The target was Protein EXORDIUM-like 6 (EXL6) from Arabidopsis thaliana.

Target sequence: REPPSQIPNGTLDLSLLWYGQFTPTQKERVHDFIESLNFDAKEGLDPKVSAWWKVVESYQERFEVKDIYRQKKSNRTVAPRIKVKVVRSYVDEKMKYGKELTMGNGEKLVETAIGNMSKVVPVVLLSAQVRAHGVGFCDGTCQHNALAKIKGQKEPRRYIMVSNPEVECPGECAWPFHTADKGPRGMTYQPASGEVGADALVIQLATGLADLATNPDLTKSLFKSETTPYNDDVKKNHESSSMYIVDPATKCTRVFGSGAFPGFTGRIRVDPITGGAFNSHGINHLKFLIPSIWDPKTKSCWTPM

Starting minibinder sequence: DKITVTVRVTDEGRTKTFKFTVDSPEEMREIMERIREIIEEMNPREVEITIHTSDPELAMKFAMIMVEMFRRMGFTEIYIHYKITNGKLTVEVEGERD

Backbone model:
Amino acid sequence: REPPSQIPNGTLDLSLLWYGQFTPTQKERVHDFIESLNFDAKEGLDPKVSAWWKVVESYQERFEVKDIYRQKKSNRTVAPRIKVKVVRSYVDEKMKYGKELTMGNGEKLVETAIGNMSKVVPVVLLSAQVRAHGVGFCDGTCQHNALAKIKGQKEPRRYIMVSNPEVECPGECAWPFHTADKGPRGMTYQPASGEVGADALVIQLATGLADLATNPDLTKSLFKSETTPYNDDVKKNHESSSMYIVDPATKCTRVFGSGAFPGFTGRIRVDPITGGAFNSHGINHLKFLIPSIWDPKTKSCWTPM
Amino acid sequence: DKITVTVRVTDEGRTKTFKFTVDSPEEMREIMERIREIIEEMNPREVEITIHTSDPELAMKFAMIMVEMFRRMGFTEIYIHYKITNGKLTVEVEGERD
């Protein structure tokens, strides 16, 4: 049986748990980014962070069954908006479970972030001091989007866990603010905030939020085949019968602008004041570098420029 | 290998193109100074600088120097775009100002 939606009719309530020590810039940057997802004022500068989020919102047309637990009965032609709010921000600087997190300890942090809130999405952010085991960080993964079994609840709960991208595989998870594992050496840009760990954290959180919002139950495939050798012949290979789940932001990994190729971001802008690289604007004219997301309307990775 | 630098300056819809070819990185300082002189003399609103090289570290260093020059000269929109064509790296650095 499908779990209850954690995105009921256009609301995504986040409970942030900051595990370990973070700089003021890291905390402010994450909050500013989240607020920027909702910011679509006409006087704001383009391209907007919210324009990227609108591509995420367009996937709601593909959750017709989830929109109403019975059956779709609407002639909806416009995707509903998803308003994102931080409803709780909890800080554990003392690191209750130490610097080496097991999967079990990680799930206990998720329980703490949830508290007694039935509709929140917990987001666990891990500081540079912390290693999370069993999650796959540094093995192709920079954010962890998963389900946790919560004590006293029948259905598992969706959560996001983000490692510190500047320590635990910076060539993979802090790129392009750190030298890449692939491509020419010395290919780096300055972070617009002035801190690698702040702007790279936004990149990983953006990916996690997008993948959660486009597949909130983690049990459905929104796309098949474009990143897999999916066809009827795939079943001829023994254990290849299961549906391949494709997450729209993960599908566009390392694409930040038009013309991106392995090791290179694509077209980006440079802030003339700070020297920081960016591709979008948020609240207060703040500049962000955000990853692309697959746009189902154009069948390509959407880039701000 | 040869290093080719192309500078396109545009003002009021009119574009002039300057092209430089050098055989070594040591000559790049002179090219950078010449680029500065062109921009100062012509006072263009748009500048596009393209470097073709097989040395990606040189391309990145050159691009960052050009970005810094644009910042000092009051360009308010600055873009970087790396491309690969026939196995060679091309870097475009663009600046726009009012």

All structures and effects on binding described here were computed, so they are plausible estimates and not measurements.

## Step 1: positions 65 and 82

I65→E/Y82→I scored above the starting design and became the reference, the design on which further replacements were made. On binder strand 4, Y82 had rested against target M187 and F264, whereas the smaller isoleucine touched only F264. Binder L89 also shifted from target F264 to F261. Position 65, on helix 2, had no stable contact in either form. A compact, nonpolar residue at 82 may suit this hydrophobic loop surface, although the two replacements were not separated.

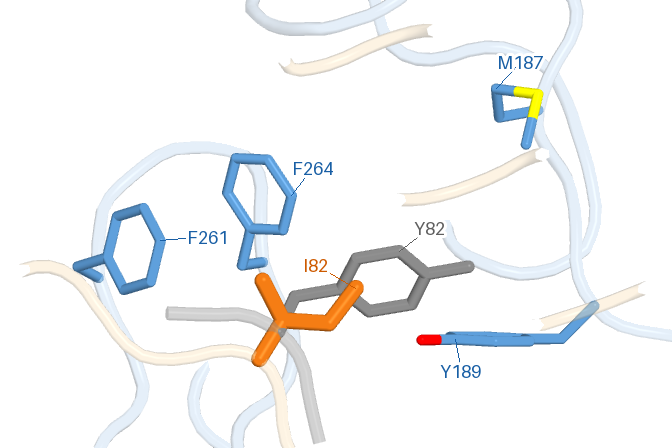
Y82→I near target M187, Y189, F261 and F264, with the old side chain in gray, the new one in orange and target residues in blue. The close-ups each come from a single predicted structure, whose polar contacts are dashed; a bond that most other predictions lack is treated as absent in the text.

## Step 2: positions 61 and 65

K61→M/E65→I scored about level with the reference and was not kept. Both replacements exchanged a charged side chain on helix 2 for a hydrophobic one, but M61 only grazed target M187 and position 65 stayed off the interface. The added nonpolar surface probably had little to bury itself against.

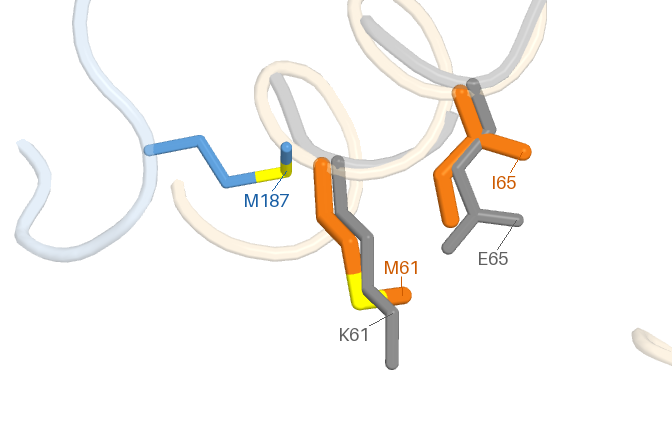
K61→M/E65→I, shown with target M187.

## Step 3: positions 60 and 65

M60→F/E65→I was expected to enhance affinity, and the pair was carried forward. In the reference, binder M60 had contacted target M187. Phenylalanine kept that contact and extended along the loop to T188 and Y189. Position 65 again made no lasting contact, and E65→I had been part of the neutral pair in step 2. The broad aromatic face of F60 was therefore the likelier explanation, though it was not tested alone.

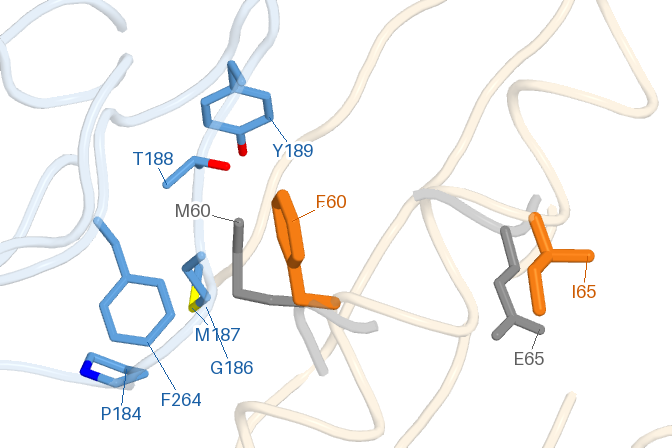
M60→F/E65→I, shown with target P184, G186, M187, T188, Y189 and F264.

## Step 4: positions 60 and 82 to 84

F60→I/I82→F/K83→M/I84→L left predicted affinity essentially unchanged, so the reference stood. Binder I60 gave up target T188 and Y189 for G186 and F264 while holding M187, and binder F82 reached target M187 and F261 as well as F264. Position 83 still brushed target F261, and position 84 still lay against it.

Elsewhere, binder I80 gained packing with target Y189 and I268, while binder R71 and H81 lost contact with target G275 and G266, respectively. Gains and losses may have balanced across this largely hydrophobic patch.

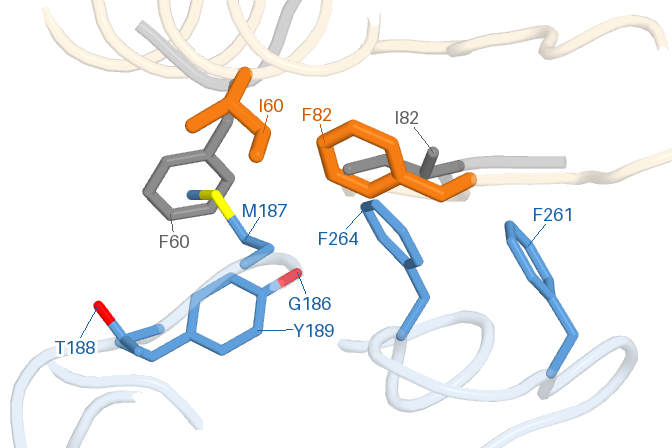
F60→I/I82→F among target G186, M187, T188, Y189, F261 and F264.

## Step 5: positions 61 and 64

K61→M/M64→L scored about the same as the reference and was set aside. Leucine at 64 met target Y189 just as methionine had, consistent with one medium-sized nonpolar side chain standing in for another. Binder M61 found no steady partner on the target.

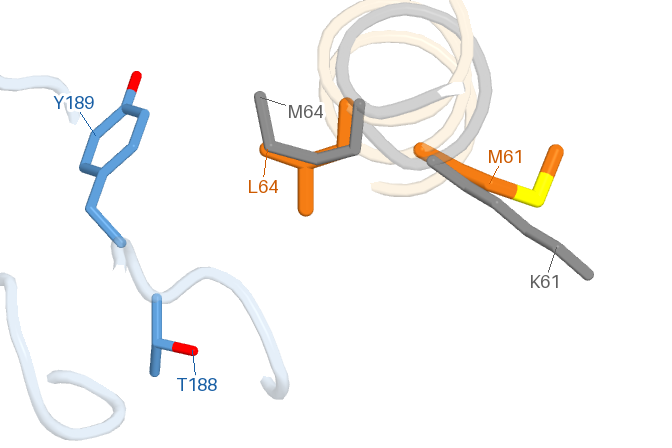
K61→M/M64→L, shown with target T188 and Y189.

## Step 6: positions 61 and 82

K61→M/I82→Y scored below the reference and was dropped. Tyrosine added target M187 and F261 to the existing contact with F264, while position 61 remained clear of the target, so the contacts alone did not explain the decline. K61→M had appeared in neutral variants, which pointed toward Y82. Phenylalanine had been tolerated there in step 4, albeit with different neighbours, so one possible cause was the cost of placing a polar hydroxyl in a mostly nonpolar site.

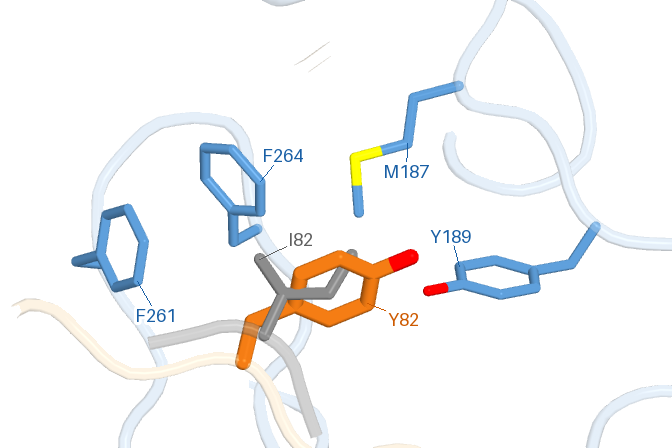
I82→Y beside target M187, Y189, F261 and F264.

## Step 7: positions 71, 78, 84 and 94

R71→F/I78→Y/I84→F/E94→Y was expected to reduce affinity sharply and was discarded. The binder could no longer be placed reliably on the target, so only the old contacts were informative.

Binder R71 had hydrogen-bonded to the backbone of target P272 and I273. Binder I78 had formed a main-chain hydrogen bond with target V270 and nestled against V270 and P272. Binder I84 had met target F261, and binder E94 had formed a salt bridge with target R267. Phenylalanine cannot supply arginine's hydrogen bonds, tyrosine lacks glutamate's charge, and larger rings may have crowded the paired strands. No single replacement could be blamed.

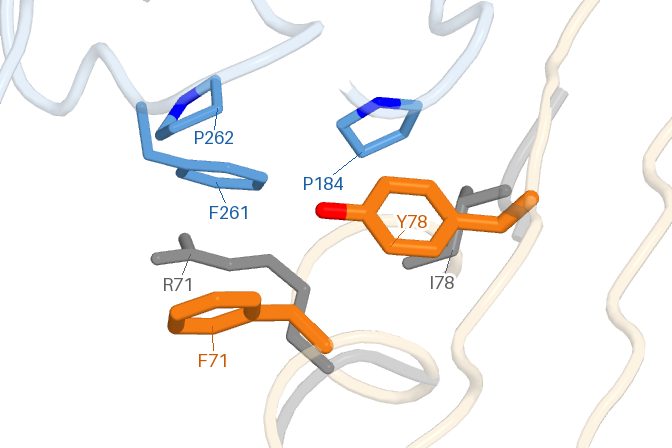
R71→F/I78→Y with target P184, F261 and P262, the old binder superimposed on the new pose.

## Step 8: positions 64 and 65

M64→L/I65→E made no appreciable difference to predicted affinity, and the reference was retained. This time L64 lost methionine's contact with target Y189 and only skimmed T188, while binder F60 picked up target G186. Position 65 remained uninvolved. Together with step 5, this suggested some latitude at position 64.

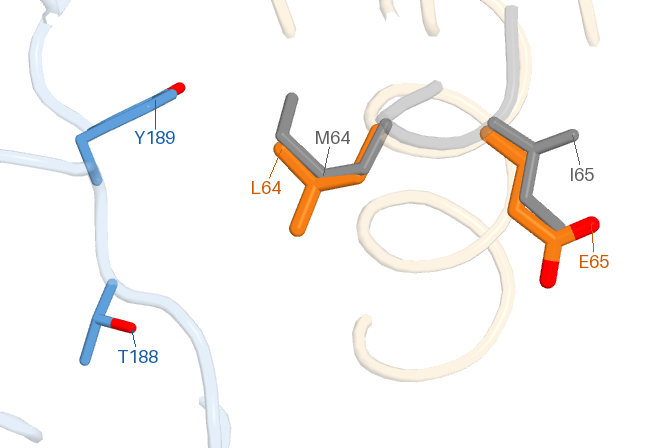
M64→L/I65→E, shown with target T188 and Y189.

## Step 9: positions 61, 65, 67, 77 and 79

K61→M/I65→E/V67→A/E77→W/Y79→E scored above the reference and replaced it. On strand 4, E79 preserved tyrosine's packing against target R267, R269 and M305 and added a salt bridge to R267, while binder E94 lost its bridge to the same arginine. Binder W77 lay against target R269 in place of the salt bridge made by E77.

On helix 2, A67 retained only a glancing contact with target V270, and positions 61 and 65 had no stable partners. Binder P56 gained target F264, and binder H81 lost target G266. An acid and an aromatic ring are both plausible partners for an arginine-bearing surface, but the gain belonged to the five replacements as a group.

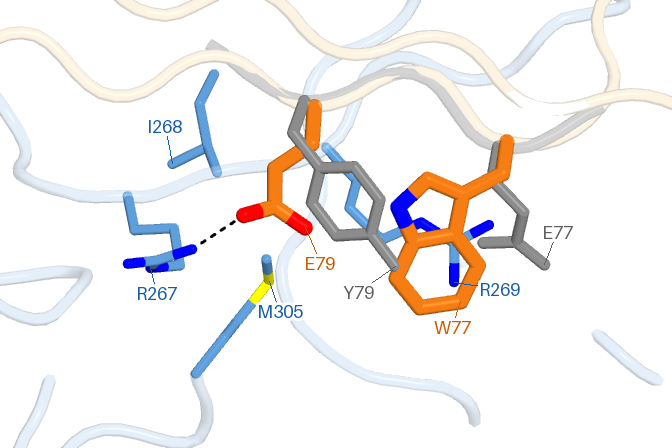
E77→W/Y79→E facing target R267, I268, R269 and M305.

## Step 10: positions 61, 72 and 82

M61→K/R72→E/I82→Y was expected to reduce affinity and was not adopted. Positions 61 and 72 did not engage the target before or after. Binder Y82 hydrogen-bonded to target Y189 and contacted F261, F264 and G266. Binder E57 gained packing and a hydrogen bond to the backbone at target R185, and binder F60 reached target G186.

Against these gains, binder H81 lost its hydrogen bond to the backbone of target S258, and binder P56 and E79 parted from target P184 and M305, respectively. Even with a partner for its hydroxyl, tyrosine may have fitted only at the expense of nearby interactions.

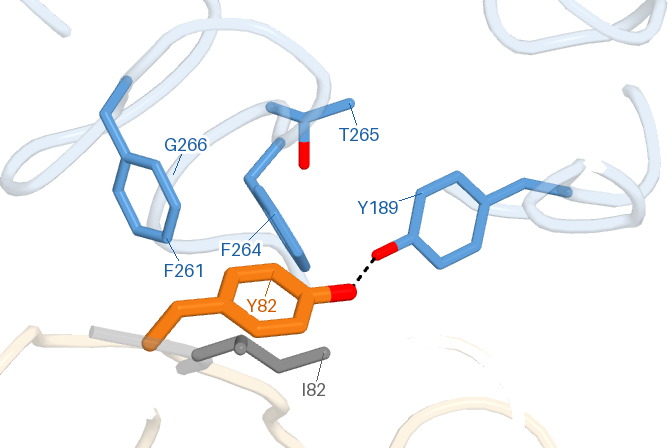
I82→Y among target Y189, F261, F264, T265 and G266.

## Step 11: positions 71, 79 and 80

R71→S/E79→M/I80→D scored far below the reference, which stayed in place. No dependable binding arrangement was predicted. Serine was probably too short to reproduce the hydrogen bonds from binder R71 to target P272 and I273, and methionine could not form the salt bridge to target R267. Binder I80 had paired its backbone with target I268 and rested its side chain on V270, so aspartate would have put a charge against a nonpolar surface. Any of these changes could have contributed.

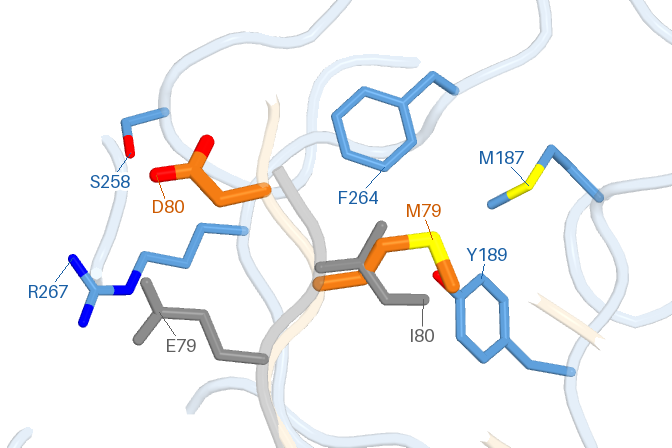
E79→M/I80→D with target M187, Y189, S258, F264 and R267, the old binder superimposed on the new pose.

## Step 12: positions 61, 82 and 85

With M61→K/I82→Y/T85→E, the design scored below the reference and was not kept. Positions 61 and 85 made no persistent contacts. Binder Y82 spread from target F264 onto M187 and F261 and again hydrogen-bonded to Y189, while binder H81 again lost its bond to target S258.

Binder P56 left target F264, binder L89 moved from target F261 to F264, and binder F60 and A67 gained packing with target G186 and V270, respectively. The pattern was consistent with tyrosine rearranging its surroundings unfavourably.

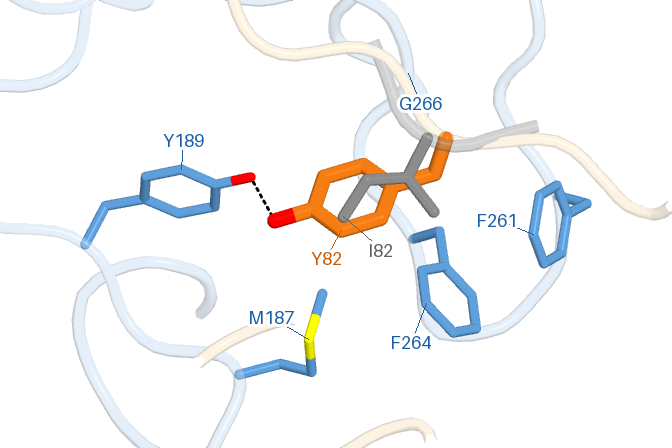
I82→Y beside target M187, Y189, F261, F264 and G266.

## Step 13: positions 60 and 82

A reduction in affinity was expected from F60→M/I82→Y, so the reference was unchanged. Binder M60 held target M187 and Y189 but exchanged T188 for F264, and Y82 made the same contacts as in step 10. Binder E57 engaged target P184 and R185, whereas binder P56 lost target F264 and binder H81 lost its bond to target S258. A more flexible residue at 60 thus did not rescue a design carrying Y82, which argued against crowding by F60 as the sole cause.

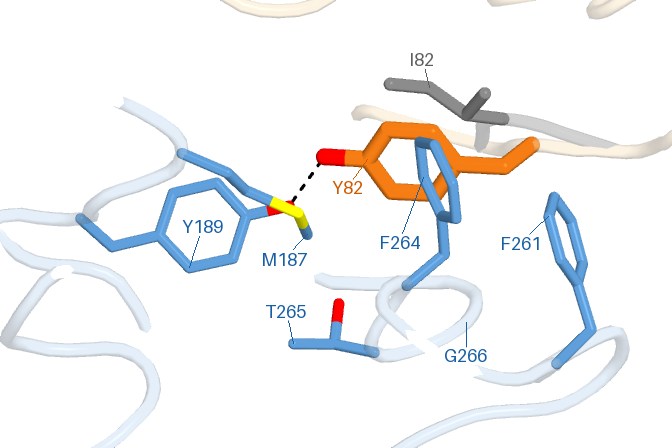
I82→Y, shown with target M187, Y189, F261, F264, T265 and G266.

## Step 14: positions 77, 79 and 82

W77→E/E79→Y/I82→Y, which restored three starting residues, scored below the reference and was set aside. Binder E77 recovered its salt bridge with target R269, while Y79 kept the packing at its position but lost the bridge to target R267. Binder Y82 contacted target M187, F261 and F264. Binder E57 and F60 gained target R185 and G186, respectively, and binder P56 lost target F264.

The hydrogen bond from binder H81 survived here, so its loss could not explain every decline with Y82. The presence of Y82 also left the separate value of W77 and E79 unresolved.

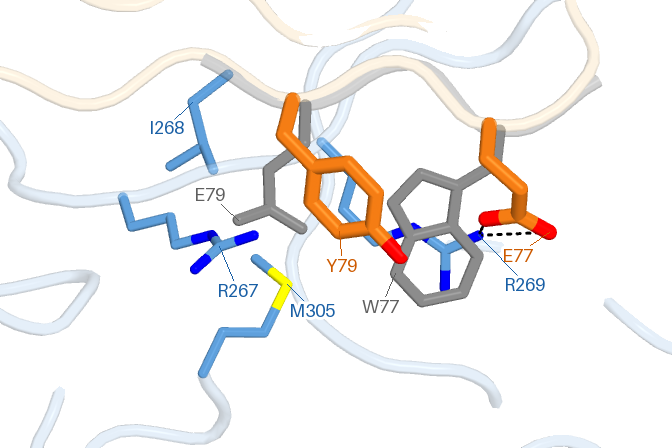
W77→E/E79→Y facing target R267, I268, R269 and M305.

## Final design and target preferences

The best design was that of step 9, which scored far above the start and had a confidently predicted interface. Its net replacements were M60→F/K61→M/I65→E/V67→A/E77→W/Y79→E/Y82→I.

Final sequence: DKITVTVRVTDEGRTKTFKFTVDSPEEMREIMERIREIIEEMNPREVEITIHTSDPELAFMFAMEMAEMFRRMGFTWIEIHIKITNGKLTVEVEGERD

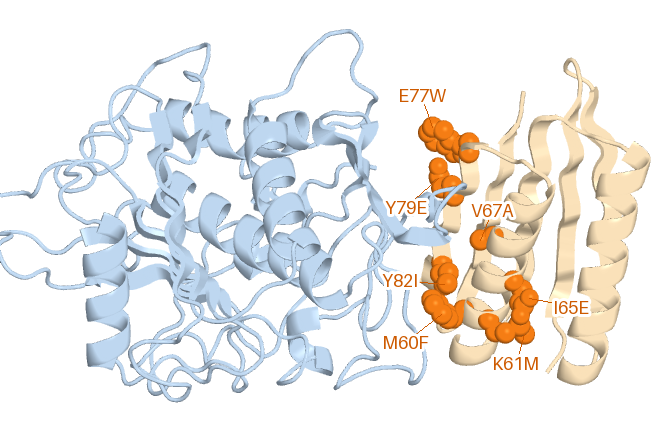
The whole final complex, with the target in pale blue, the binder in pale orange and side chains that differ from the start as orange spheres.

The predictions favoured a binder whose strand 4 paired with the target through the backbones of I78 and I80, with both nonpolar side chains covering target V270. Around this pairing, binder R71 donated hydrogen bonds to the backbone of target P272 and I273, and binder H81 bonded to target S258 and R267. In the best design, an acid at 79 met target R267 and an aromatic ring at 77 met target R269.

On the target's loops, the predictions favoured hydrophobic cover: phenylalanine at binder position 60 along target M187 to Y189, methionine or leucine at 64, binder P56 and I82 against target F264, and binder I84 and L89 against target F261. Binder positions 61 and 65 accepted either charged or nonpolar residues.

Tyrosine at 82 was best avoided, since every variant that restored it scored below its reference despite wider contacts, although it was never changed alone. The largest predicted losses came when R71 was replaced together with a strand-pairing isoleucine and the acid that bridged to target R267, so these features were safest kept as a set.